Biochemist: The target is chemosensory protein 12 from Ostrinia furnacalis: MKFLVVLSAVLAVALARPDSYKTDHDGLDIEGIVNNPEALAKVTACFLEKAPCTPIAAEFKSVLPDATETACSKCTAAQKHMLKLYLLKVRETAPDDLKALKTKYDPDSKHIDALIAAIKDA

The starting binder is a nanobody: QVQLVESGGGLVQAGGSLRLSCAASGSISSFNVVGWYRQAPGKQRELVAVITSDGSTGYADSVEGRSTISSDNAKNTVYLQLSSLKPEDTAVYYCNARSRSRGRGGERHEYWGQGTQVTVSS

The predicted pose of the binder on its target:
């Protein structure tokens, strides 16, 4: 019996978090979305409840409050990366929207700094 | 109710190091986010470092490269190692622990410690 088999079981347990968000969209082409100004604006308007959401955007929107409050502790590596890229692009191209997102999802400014710190290297 | 008790502060010369401890009276592993914050006289409280239940760590820019946050779940303690200390690191350091039980309607818990003074002399 190989020690590697034991390590593989331990590794699978370490990678399989029971409380993570659903991974159905972890393969999403986030760079294509955030680098398309029209697509980025539609996603942001959905998150701000200023326009209808596509089904995928609605799924991300539904976890945003929990992810903000828990510093993305339930996010997969892919989800942290997606959120990081999204926020960076909004900051770069639509800073008023970033301010609105902070007001909506972290109105007391209690969580955003911990969230940013937790995802910035993802 | 969980109590958080910080320790390890004190007076240190610039260039020195300190290890701060945040001991919890309950299980530290039950929190989604444990963070260190600091408040200097006349300034707003600011994030220093965060560790999440998935093991991710994050640091404020002001301490990146000079600090390490870690957890010892068996001792219910989170540590902040500070090195290359500067006079501007002088502050009261606070531990914060947050969790949200499973689900959108889950109960929220947040606890703060009483703080430990760090004073860095030149």
């Amino acid at each position: 019996m190989k020690f590697l088999v034991v390590l593989s079981a331990v590794l699978a347990v370490a990678l399989a978090r029971p409380d993570s968000y659903k991974t159905d969209h972890d393969g999403l082409d986030i760079e294509g979305i955030v680098n398309n100004p029209e697509a980025l604006a539609k996603v942001t308007a959905c998150f701000l409840e200023k326009a209808p959401c596509t089904p995928i955007a609605a799924e991300f929107k539904s976890v945003l409050p929990d992810a903000t409050e828990t510093a993305c502790s339930k996010c997969t590596a892919a989800q942290k990366h997606m959120l990081k890229l999204y926020l960076l692009k909004v900051r770069e191209t639509a800073p008023d929207d970033l301010k609105a997102l902070k007001t909506k999802y972290d109105p007391d400014s209690k969580h955003i700094d911990a969230l940013i710190a937790a995802i910035k290297d993802a | 109710q969980v109590q958080l008790v910080e320790s390890g502060g004190g007076l240190v010369q610039a260039g020195g190091s300190l290890r701060l401890s945040c001991a919890a009276s309950g299980s530290i592993s039950s929190f989604n986010v444990v963070g260190w914050y600091r408040q200097a006289p006349g300034k707003q409280r600011e994030l220093v470092a965060v560790i999440t239940s998935d093991g991710s760590t994050g640091y404020a820019d002001s301490v990146e490269g000079r600090s390490t946050i870690s957890s010892d779940n068996a001792k219910n303690t989170v540590y902040l190692q500070l090195s290359s200390l500067k006079p501007e690191d002088t502050a009261v350091y606070y531990c914060n622990a947050r969790s949200r039980s499973r689900g959108r309607g889950g109960e929220r818990h947040e606890y703060w410690g009483q703080g430990t003074q760090v004073t860095v002399s030149s």

How does it sit?

Structural biologist: All structures and outcomes here are computed predictions, unverified by measurement. Numbering runs sequentially along each chain. The binder's CDR1 rests on target Thr70 and Ala71, while CDR2 reaches Ser73, Lys80 and Ala118. CDR3 arginines face target Asp66 and Glu69, and framework carboxylates meet target Lys120.

Biochemist: Tell me whether T52S+D54G affects binding.

Structural biologist: It seems to: predicted binding weakens greatly. In the parent, our best design so far, both CDR2 residues touch target Ser73, and Asp54 forms salt bridges with target Arg17 and Lys80. The variant has no reliable placement. Losing the charge could explain that, but the replacements aren't separated.

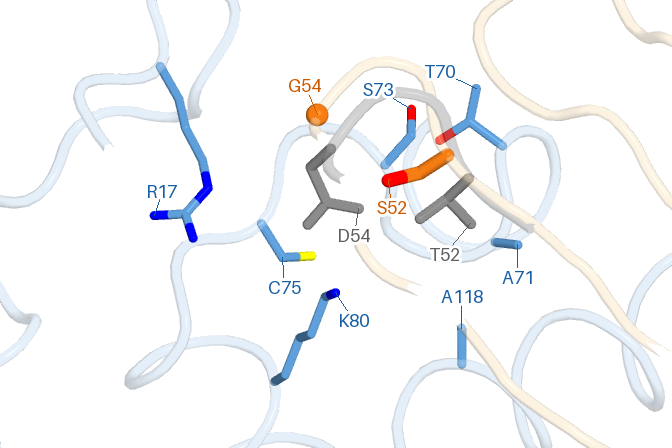
T52S+D54G, with old side chains gray, new ones orange, and target residues including Arg17, Ser73 and Lys80 blue. Dashes in these pictures mark polar contacts in a single prediction; a bond that most other predictions lack is treated as absent in the text.

Biochemist: Does S56E improve or worsen binding?

Structural biologist: It's predicted to worsen it sharply. CDR2's Ser56 hydrogen-bonds to target Lys80, and glutamate makes that a salt bridge. However, the CDR3 salt bridges rearrange, and binder Arg98 loses its hydrogen bond to target His111. The longer side chain may fit poorly despite its complementary charge.

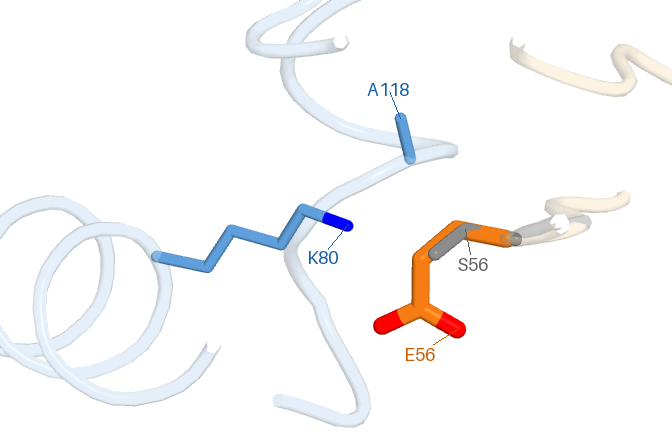
S56E beside target Lys80 and Ala118.

Biochemist: Is binding impaired by V50Y?

Structural biologist: Yes, severely, in the prediction. CDR2's Val50 lies against target Ala118, and with tyrosine no dependable binding position emerges. A ring probably needs more room than this helix face allows.

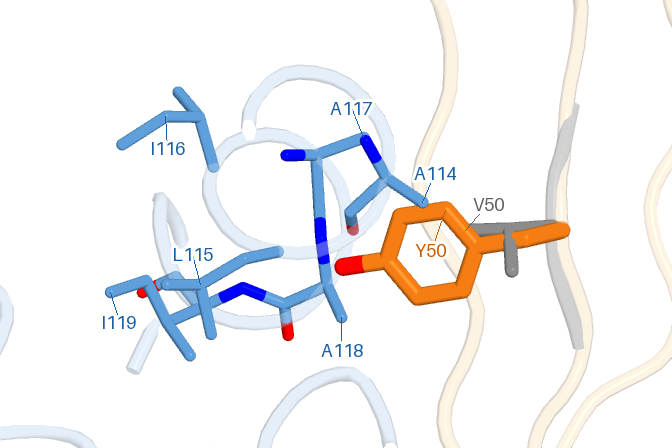
V50Y overlaid on the parent's pose, near target Ala114 and Ala118.

Biochemist: Tell me whether S56Y changes binding.

Structural biologist: Predicted binding is much weaker. Tyrosine trades the hydrogen bond to target Lys80 for contact with target Ala118 and a hydrogen bond to the Ala122 backbone. Together with glutamate, this suggests the site prefers something small.

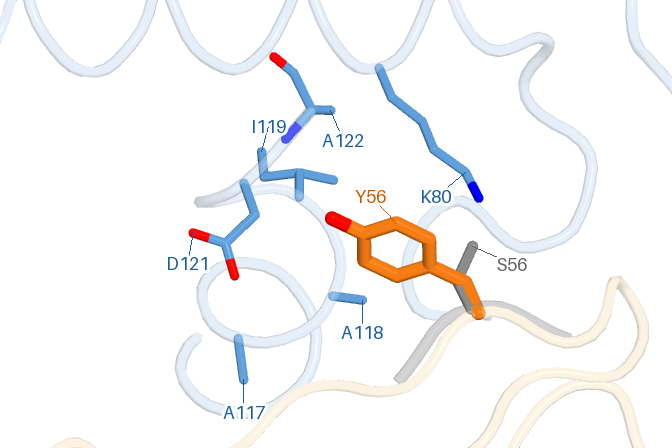
S56Y with target Lys80, Ala118 and Ala122.

Biochemist: Does R100I help or hurt?

Structural biologist: It's expected to hurt badly. CDR3's Arg100 pairs with target Asp66 and Glu69. Isoleucine offers those acids no charge, which may be why the binder's placement becomes uncertain.

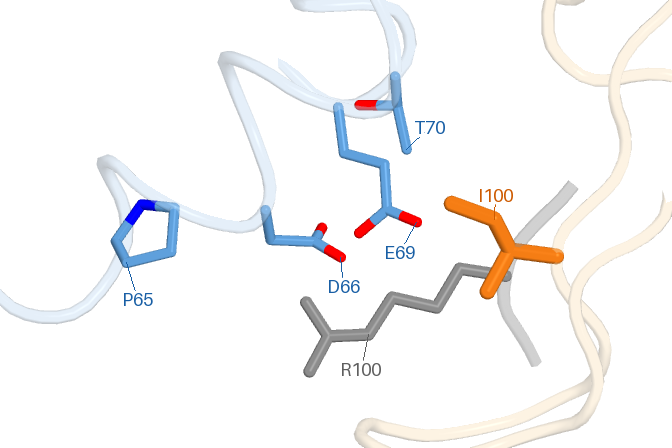
R100I near target Asp66 and Glu69.

Biochemist: Is binding impaired by R98K?

Structural biologist: Not at all; predicted binding is enhanced, and this variant becomes the parent. CDR3's Arg98 hydrogen-bonds to target His111 and the Glu69 backbone, whereas lysine simply leans on His111. Binder Arg100 switches to target Asp19, and binder Arg102 takes over Asp66 and Glu69. The shorter cation may let the loop settle better, but that switch also accompanies S56E, so it can't alone explain the gain.

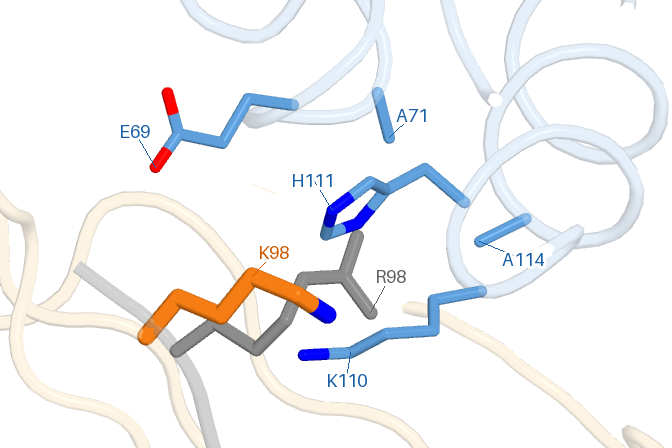
R98K with target Glu69 and His111.

Biochemist: Tell me whether Y59I affects binding.

Structural biologist: It doesn't appear to in the model, so the parent stays. This CDR2 residue hydrogen-bonds to target Lys120 through its backbone, which isoleucine preserves. Binder Val50 loses contact with target Ala118, while binder Glu64 escapes the like charge of target Asp121.

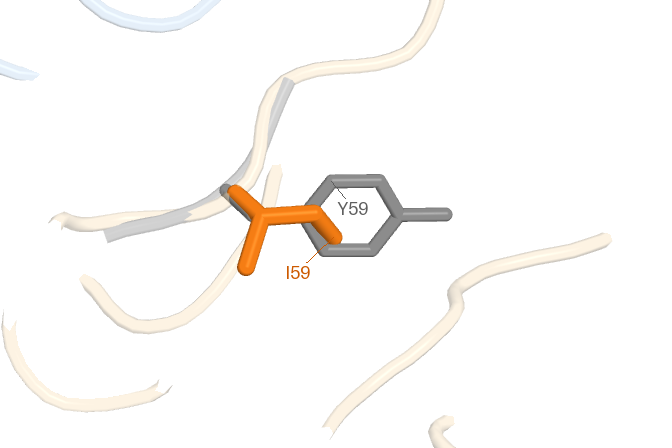
Y59I, with no target residue close enough to draw.

Biochemist: Can you tell me whether D54L improves or worsens binding?

Structural biologist: It worsens computed binding greatly. The salt bridge to target Lys80 disappears, and leucine only grazes target Arg17, Asp19 and Ser73. This polar patch seems to need the carboxylate.

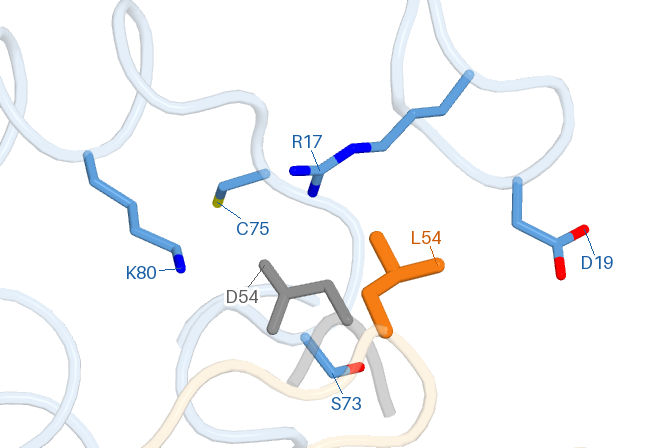
D54L among target Arg17, Asp19, Ser73 and Lys80.

Biochemist: Does N32H+V33L impair binding?

Structural biologist: Yes, predicted binding drops. In CDR1, histidine keeps asparagine's contacts with target Thr70 and Ser73 and adds Lys74. Leucine touches target Ala71 instead of Thr70, and binder Val50 shifts from target Ala118 to Ala114. The added bulk may displace the binder, though either replacement could be responsible.

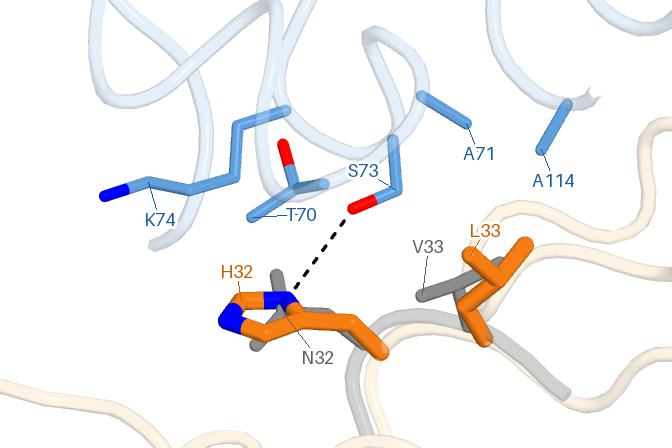
N32H+V33L with target Thr70, Ala71, Ser73 and Lys74.

Biochemist: Tell me whether V50F+R108K makes a difference.

Structural biologist: Modelled binding falls steeply, leaving no trustworthy arrangement. In the parent, Val50 touches target Ala118, and CDR3's Arg108 bridges target Asp66 and Glu69. V50Y makes the ring a suspect, but lysine's own effect is unknown.

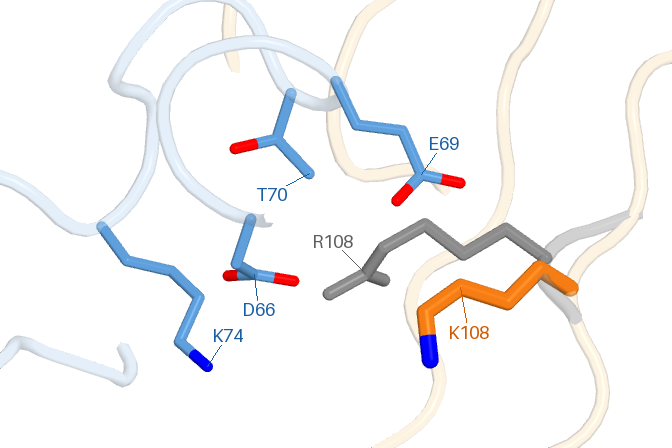
R108K overlaid on the parent's pose, near target Asp66, Glu69, Thr70 and Lys74.

Biochemist: Does V33L alone improve or worsen binding?

Structural biologist: It worsens it, by prediction. Leucine keeps valine's contact with target Thr70 and adds Ala71, so the contacts don't explain the loss. Perhaps compact valine simply fits better.

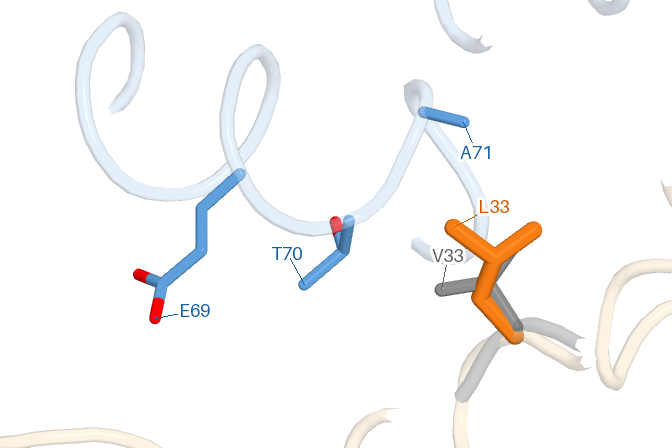
V33L beside target Glu69, Thr70 and Ala71.

Biochemist: Is binding impaired by R100L?

Structural biologist: Yes, the predicted loss is large. Binder Arg100 now pairs with target Asp19, and with leucine the binder can't be placed reliably. Two hydrophobic replacements thus point to a need for positive charge here.

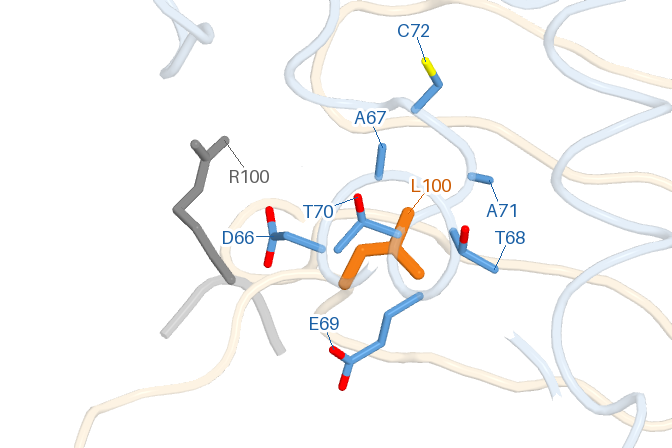
R100L overlaid on the parent's pose, near target Asp66, Glu69 and Thr70.

Biochemist: Tell me whether N32V+Y59F affects binding.

Structural biologist: It seems to: predicted binding improves, and both replacements join R98K in the parent. Like asparagine, binder Val32 touches target Thr70 and hydrogen-bonds to Ser73, now using its backbone. Binder Phe59 retains the backbone bond to target Lys120. Valine may suit Thr70's methyl group, but neither replacement can be credited alone.

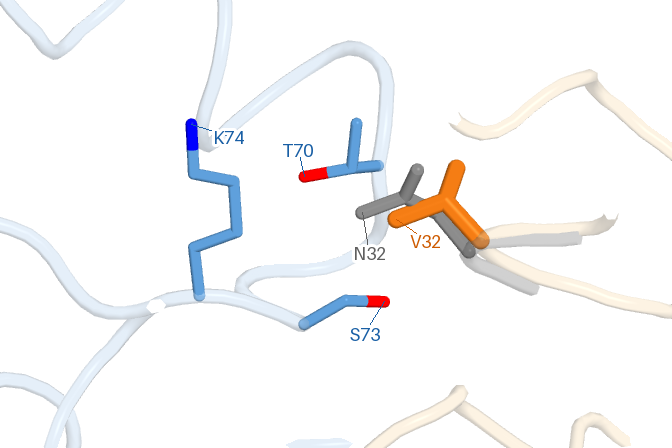
N32V with target Thr70, Ser73 and Lys74.

Biochemist: Does V32Y+E110Y strengthen or weaken binding?

Structural biologist: It's predicted to weaken it drastically. Binder Tyr32 reaches target Lys74 but loses the Ser73 hydrogen bond. In CDR3, Glu110's salt bridge to target Lys110 gives way to a glancing contact. Either loss could matter.

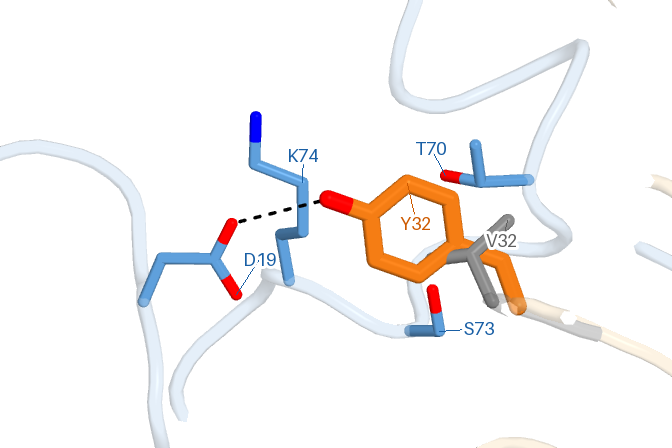
V32Y near target Asp19, Thr70, Ser73 and Lys74.

Biochemist: Is binding impaired by F31A?

Structural biologist: Yes, in the model. Neither side chain touches the target consistently, so contacts offer no explanation. Binder Phe31 might support the shape of CDR1.

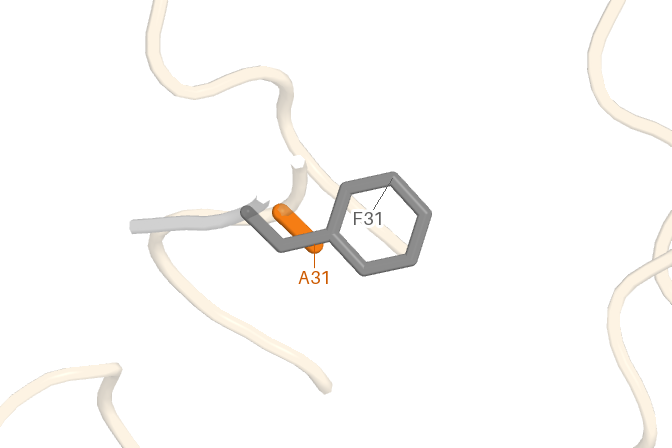
F31A, with no target residue near enough to show.

Biochemist: Which design comes out best?

Structural biologist: R98K+N32V+Y59F, with a confidently modelled interface and far better predicted binding than the start: QVQLVESGGGLVQAGGSLRLSCAASGSISSFVVVGWYRQAPGKQRELVAVITSDGSTGFADSVEGRSTISSDNAKNTVYLQLSSLKPEDTAVYYCNAKSRSRGRGGERHEYWGQGTQVTVSS

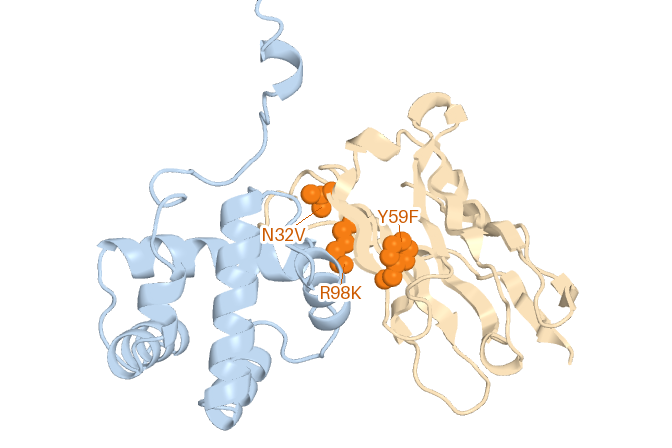
The final complex, with target pale blue, binder pale orange, and the R98K+N32V+Y59F side chains as orange spheres.

Biochemist: What does this target want from a binder?

Structural biologist: The predictions favor complementary charges around compact side chains. On the binder, that means Arg100 for target Asp19, Arg102 and Arg108 for target Asp66 and Glu69, and Lys98 against target His111. Binder acids meet the target's lysines: Asp54 with Lys80, Glu110 with Lys110, and Asp61 and Glu64 with Lys120, though only Asp54 is varied alone.

They also favor valines at binder positions 32, 33 and 50, little Ser56 beside target Lys80, and keeping binder Phe31. Position 59, which bonds through its backbone, is more tolerant. They argue against removing the charge at 54 or 100 and against adding bulk at 33, 50 or 56, even when that creates new contacts.